# Fitting a nanobody to a GCN5-like acetyltransferase

The surface this nanobody covers is a patchwork of helices, strands and loops on a GCN5-like N-acetyltransferase from Lactobacillales. It mixes hydrophobic side chains, charged groups and exposed backbone, met mostly by the binder's CDR2 and CDR3 loops.

Target sequence: MQLKVNATNWQRSAAFAVRMQVFVRERGLALQDEFDDQDNDGTIYAVIYHNDEPVATGRFKQLDATTMRPGRIATLASQRGNGLGAKIIIALEQVGRQHGCTQSVIHSELTAQGFYAKLGYQPSGEPFSEDGVPCILLTKQLTPVID

Starting nanobody: QVQLQESGGGLVQAGGSLRLSCAASGNISSINGFGWYRQAPGKERELVASISSLGLTYYADSVKGRFTISRDNAKNTVYLQMNSLKPEDTAVYYCAAYVADDAPDGDISGRYIRYWGQGTQVTVSS

Every structure and every effect on binding here is a computer prediction, not a measurement. Residues are numbered sequentially along each chain, without an antibody numbering scheme. Each variant is compared with the template, the best design so far.

## 1. G110Q

Binder Gly110, in CDR3, only grazes target Val133. Does G110Q weaken binding?

No, predicted binding looks unaffected, and the template stays. The glutamine brushes target Arg27, Leu29 and Glu109, probably too lightly to add much.

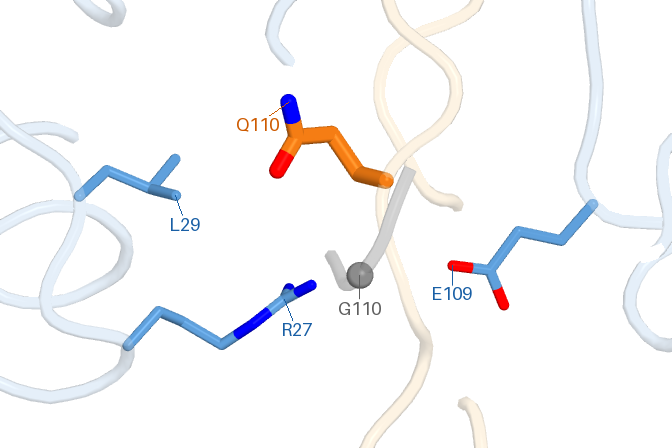
G110Q near target Arg27, Leu29 and Glu109, with the old binder laid onto the new pose (old residue gray, new orange, target blue). The close-ups each come from a single predicted structure, whose polar contacts are dashed; the text counts only contacts that most of the models share.

## 2. S50R+L54Y

In CDR2, Ser50 rests against target Pro134, and Leu54 against target Gln113 and Gly114. Which way does S50R+L54Y shift affinity?

Downward: predicted affinity drops, and the pair is discarded. No reliable pose emerges to explain why, though either larger side chain might crowd the interface.

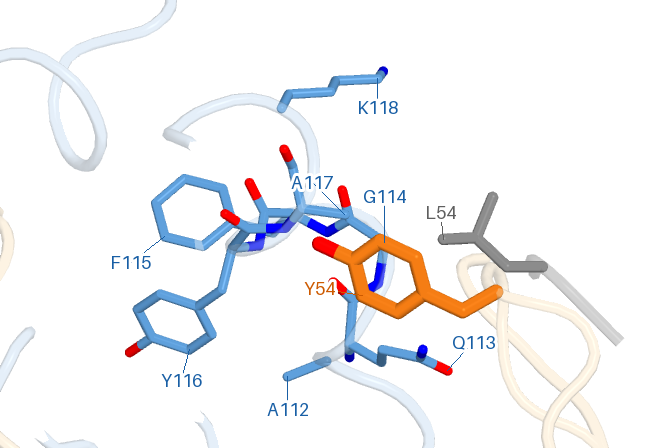
L54Y beside target Gln113, Gly114 and Phe115, with the variant laid onto the template's pose.

## 3. N32D+Y98Q+P104M+G106P

Asn32 in CDR1 hydrogen-bonds to the backbone of target Thr111. In CDR3, Tyr98 leans on that same threonine, Pro104 contacts target Ala112, Phe115 and Tyr116, and Gly106 skims target His107 and Ser108. What does N32D+Y98Q+P104M+G106P do to binding?

It strengthens predicted binding, and this variant becomes the template. Asp32 now bonds to the backbone of target Phe115, while Gln98 stays against the threonine. Met104 lies on target Ile73, Phe115 and Tyr116, and Pro106 nestles among target Pro70, Gly71, Ile73, Ile106 and Tyr116. Their backbones bond to those of target Ile73 and His107, respectively. Hydrophobic burial and backbone pairing may seat CDR3 better, but no single replacement can take the credit.

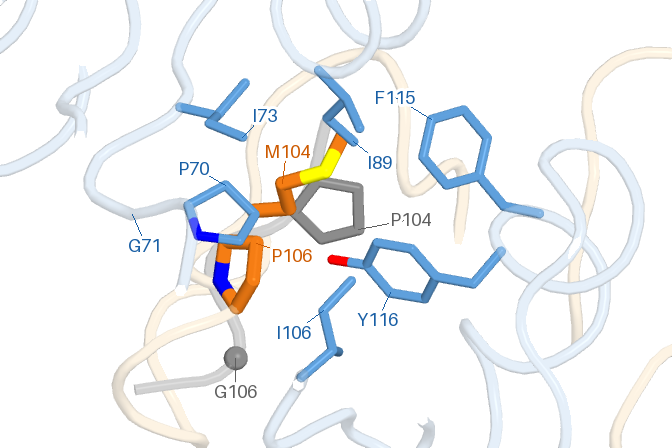
P104M+G106P among target Pro70, Ile73, Ile106, Phe115 and Tyr116.

## 4. A103V

Ala103 in CDR3 hardly reaches target Val22, Phe23, Ile73 and Ala74. Does A103V weaken binding?

No, it is predicted to strengthen it, and the valine is carried forward. Val103 presses against Val22 and Phe23 on a target helix. Its two extra methyl groups probably fill hydrophobic space that alanine leaves open.

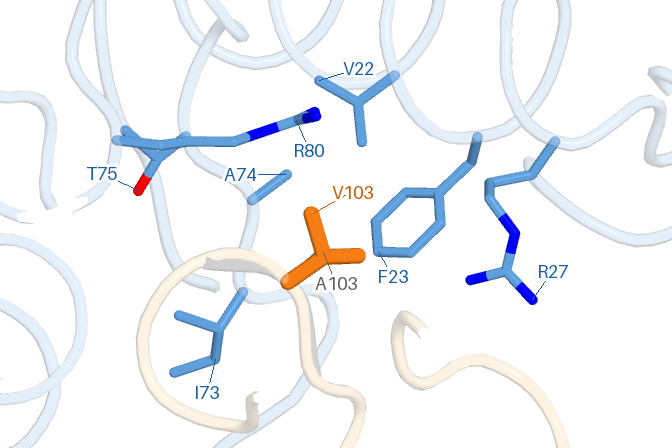
A103V with target Val22, Phe23, Ile73 and Ala74.

## 5. Y58G+D101Q+P106L+I108L

Tyr58 in CDR2 covers target Phe128, Ser129 and Pro134. In CDR3, Asp101 bonds to the target backbone at Gly83 and Ala86, Pro106 occupies the hollow by target Pro70 and Tyr116, and Ile108 grazes target Arg72. Where does Y58G+D101Q+P106L+I108L send affinity?

Steeply downward, in the prediction, so the template stands. Without a trustworthy pose, the cause is open: losing an aromatic ring, removing a charge that suits backbone NH groups, or crowding the hollow could each contribute.

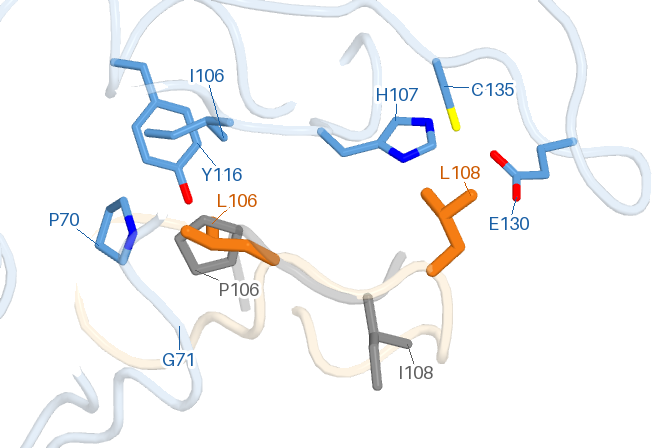
P106L+I108L near target Pro70, His107, Tyr116 and Glu130.

## 6. G33Y+S50L+I51V+R111N

Gly33 in CDR1 and Ser50 and Ile51 in CDR2 make faint contact around target Thr111. Arg111 in CDR3 lies along target Phe23 and Leu29 and forms a salt bridge with target Glu34. What does G33Y+S50L+I51V+R111N do to binding?

It greatly weakens modelled binding and is set aside. The pose is too uncertain to read. Asparagine cannot keep the salt bridge, and bulk at binder positions 33 and 50 may not fit, but these effects cannot be separated.

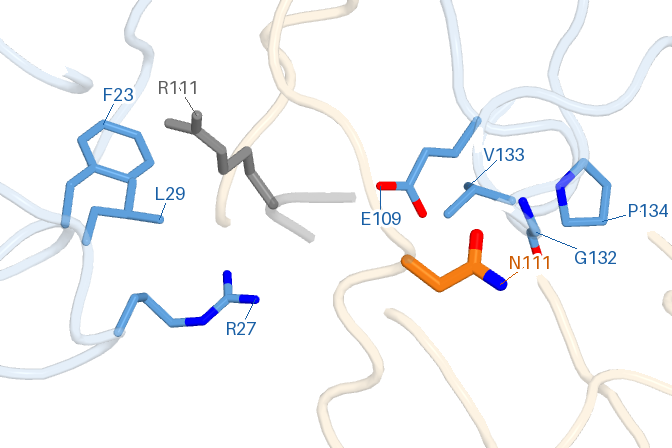
R111N near target Phe23, Arg27 and Leu29, with the variant laid onto the template's pose.

## 7. Q98I+R114Y

In CDR3, Gln98 hydrogen-bonds to target Glu109 and Thr111, and Arg114 forms a salt bridge with the same glutamate. Does Q98I+R114Y weaken binding?

No, computed binding strengthens, and both replacements join the template. Ile98 and Tyr114 each rest against target Thr111, and the tyrosine hydrogen-bonds to both target residues. The pair plausibly adds nonpolar cover while keeping the polar groups satisfied, although neither replacement is tried alone.

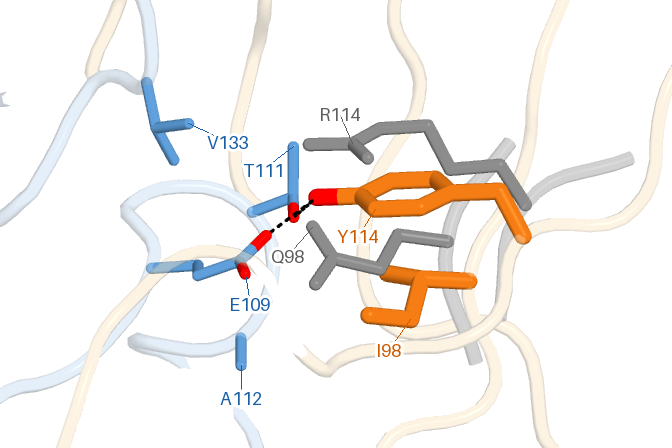
Q98I+R114Y beside target Glu109 and Thr111.

## 8. D32H+G110Y

Binder Asp32 touches target Phe115, and the backbone of binder Gly110 now bonds to target Arg27 and Glu109. In which direction does D32H+G110Y move affinity?

Downward: expected affinity falls sharply, and the template is kept. His32 makes only glancing contact. Tyr110 reaches target Leu29 but loses the backbone bond to target Glu109, while binder Ala100 comes away from target Ala112 and Phe115. Either replacement may be unsettling CDR3.

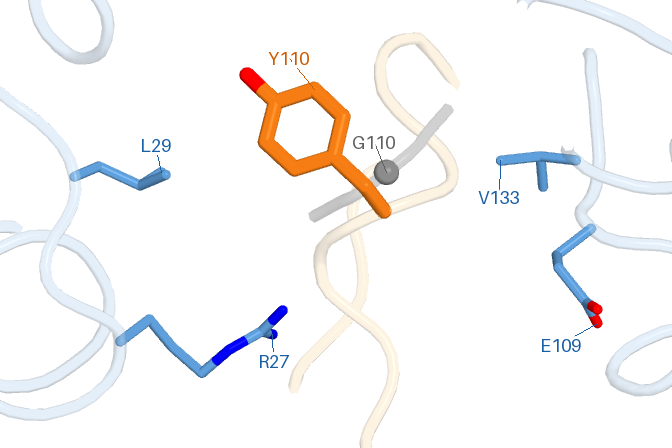
G110Y with target Arg27, Leu29 and Glu109.

## 9. S52F+A100L

Ser52 in CDR2 hydrogen-bonds to target Gln113, and Ala100 in CDR3 sits against target Ala112 and Phe115. How does binding respond to S52F+A100L?

It is predicted to weaken greatly, and neither replacement is retained. There is no dependable pose to inspect. Both small residues face the same target helix, so a lack of room is a reasonable guess, and phenylalanine also lacks serine's hydroxyl.

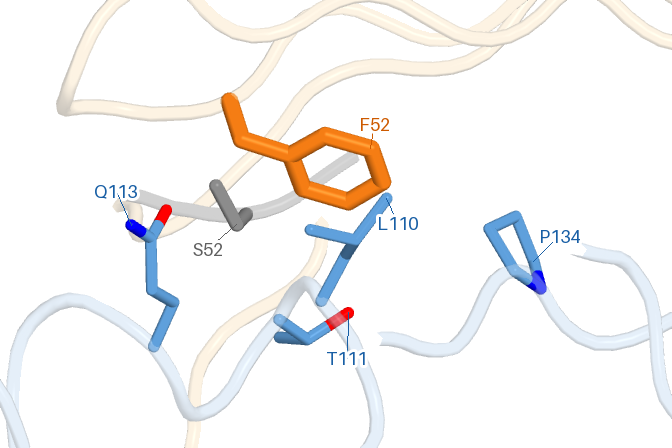
S52F near target Leu110, Thr111, Gln113 and Pro134.

## 10. S53T+D105E

Ser53 in CDR2 just brushes target Gly114. Asp105 in CDR3 lies against target Gly71 and Arg72, holding the arginine by both a salt bridge and a hydrogen bond to its backbone. Does S53T+D105E weaken binding?

Yes, predicted binding is far weaker, so the template is unchanged. Glu105 keeps the salt bridge but loses the backbone bond and approaches negatively charged target Glu34. The longer acid probably overshoots. Thr53 has no stable target contact, yet may share the blame, since its neighbour Ser52 loses the bond to target Gln113.

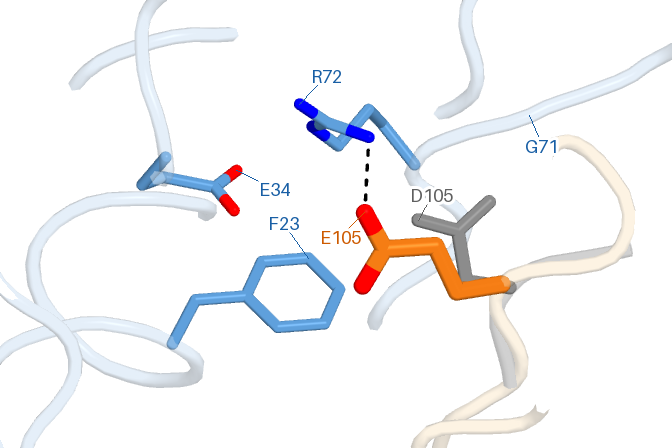
D105E among target Phe23, Glu34, Gly71 and Arg72.

## 11. F34M+P106G

Phe34 in CDR1 scarcely meets target Thr111. Binder Pro106 contacts target Pro70, Gly71, Ile73, Ile106 and Tyr116, and pairs with the backbone of target His107. Which way does F34M+P106G push affinity?

Upward: predicted affinity rises, making this the template. The restored Gly106 gives up proline's packing but bonds to the backbones of both target Pro70 and His107. Unlike proline, glycine has a backbone NH and can turn freely, which may allow that pairing. Met34 remains marginal to the interface, though it could help from within the nanobody.

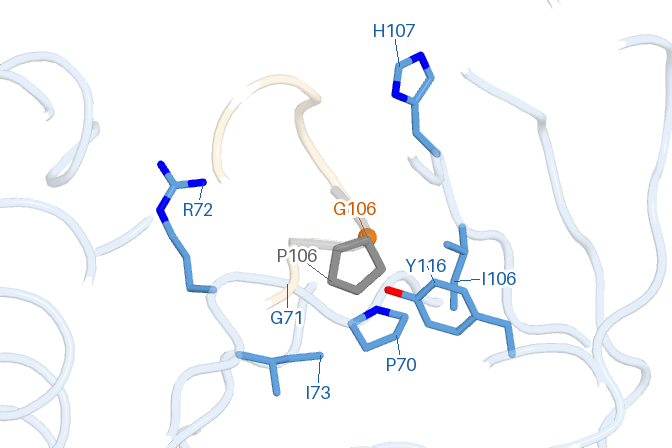
P106G with target Pro70, Ile73, His107 and Tyr116.

## 12. D105V

Binder Asp105 still grips the side chain and backbone of target Arg72. What does D105V do to binding?

It severely weakens computed binding, and the aspartate stays. Valine touches target Phe23 but makes neither polar link. Nearby, binder Gly106 loses its bond to target Pro70, and binder Asp107 its salt bridge to target Lys61, while gaining one to target Arg72. Together with the glutamate variant, this suggests that position 105 needs both negative charge and short reach.

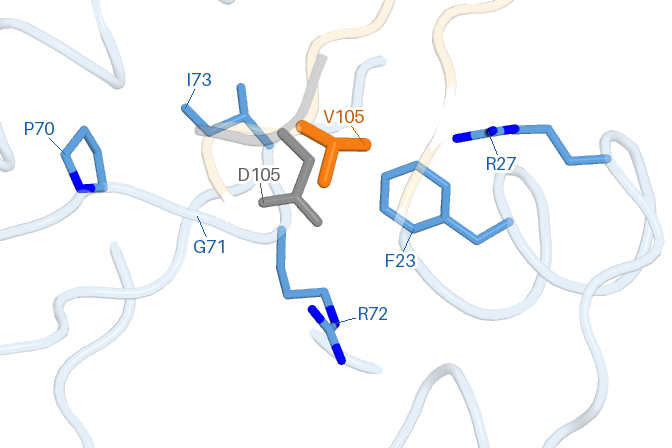
D105V beside target Phe23, Gly71 and Arg72.

## 13. T57V+Y114M

Thr57 in CDR2 lightly touches target Leu110 and Pro127, while binder Tyr114 hydrogen-bonds to target Glu109 and Thr111. Does T57V+Y114M weaken binding?

Yes, by a large predicted margin, and the pair is dropped. Val57 keeps the same faint contacts, but Met114 finds no lasting hold. Bonds from binder Ser109 to target Glu130 and from binder Arg111 to target Glu109 also vanish. Losing the tyrosine is the likelier cause, though it is not isolated.

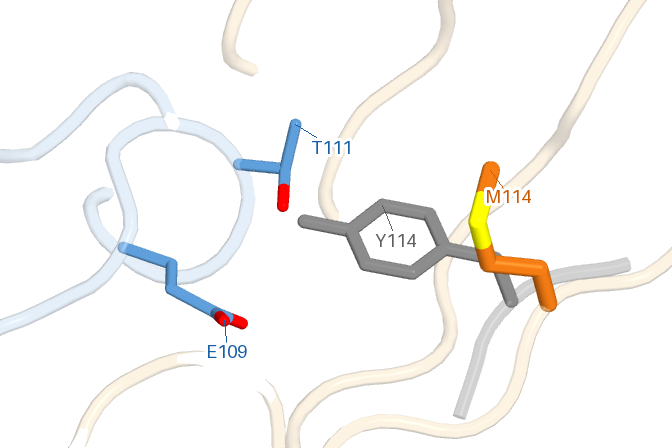
Y114M near target Glu109 and Thr111.

## 14. D107R+Y112N

In CDR3, Asp107 forms salt bridges with target Arg59, Lys61 and Arg69. Binder Tyr112 rests on target Glu109 and Ala112 and bonds to target Arg27 and Tyr116. Where does D107R+Y112N take affinity?

Far downward, by prediction, leaving the template in place. Arg107 loses the bridges and puts a positive charge near target Arg69. Asn112 bonds to target Glu109 but gives up tyrosine's other contacts. Repulsion and the missing ring may both count.

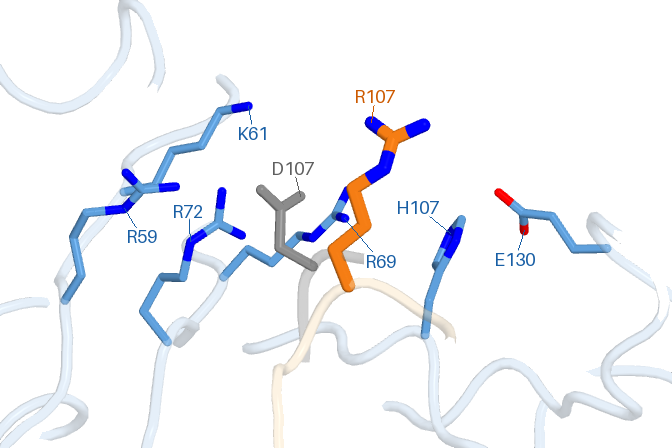
D107R with target Arg59, Lys61 and Arg69.

## 15. G110T

Binder Gly110 uses its backbone to bond to target Arg27 and Glu109. What does G110T do to binding?

It weakens predicted binding greatly, and glycine is retained. Like tyrosine earlier, threonine keeps the bond to target Arg27 and loses the one to target Glu109. Glutamine is tolerated here in the starting design, which lacks these bonds, so glycine seems to matter once the loop adopts this arrangement.

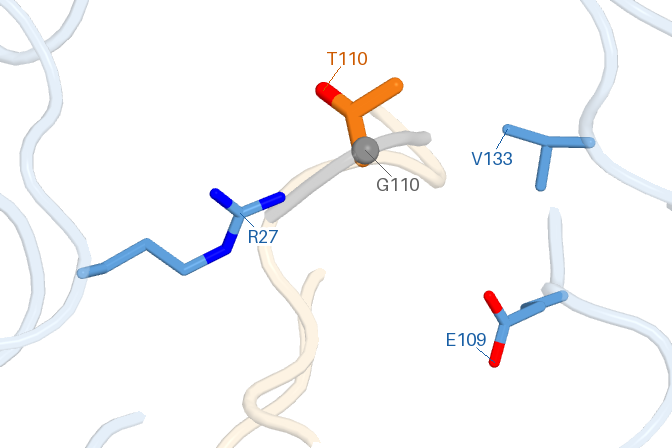
G110T near target Arg27, Glu109 and Val133.

## The resulting design

The best design is variant 11, which carries N32D+F34M+Y98I+A103V+P104M+R114Y and is predicted to bind far better than the starting nanobody.

Its sequence: QVQLQESGGGLVQAGGSLRLSCAASGNISSIDGMGWYRQAPGKERELVASISSLGLTYYADSVKGRFTISRDNAKNTVYLQMNSLKPEDTAVYYCAAIVADDVMDGDISGRYIYYWGQGTQVTVSS

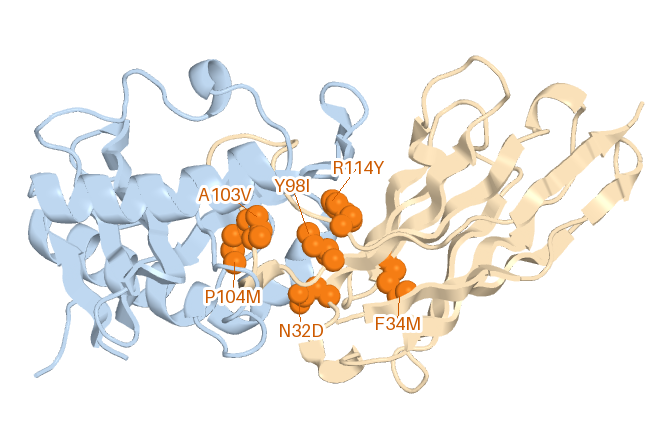
The whole final complex, with the target pale blue, the binder pale orange and side chains that differ from the start as orange spheres.

## What this target wants from a binder

The predictions favor an interface carried by CDR3. Hydrophobic side chains suit binder position 103, against target Val22 and Phe23, and apparently position 104, among target Ile73, Ile89, Phe115 and Tyr116. Binder Ile98 and Tyr114 together cover target Thr111, and tyrosines at binder positions 112 and 114 combine packing with hydrogen bonds. Of the gains, only that from Val103 is shown in isolation.

Charges are favored where they have specific partners: binder Asp101 at the target backbone from Gly83 to Ala86, Asp105 at target Arg72, Asp107 at target Arg59, Lys61 and Arg69, and binder Arg111 at target Glu34. Glycine suits binder positions 106 and 110, where the backbone does the bonding. CDR2 adds support, with Ser52 bonding to target Gln113 and Tyr58 lying over target Phe128 and Pro134.

The predictions argue against replacing binder Asp105, or Gly110 once its backbone is engaged. Less directly, because those replacements come in groups, they discourage a positive charge at binder position 107, bulk at 33, 50, 52, 54 or 100, and removal of the tyrosines at 58, 112 and 114.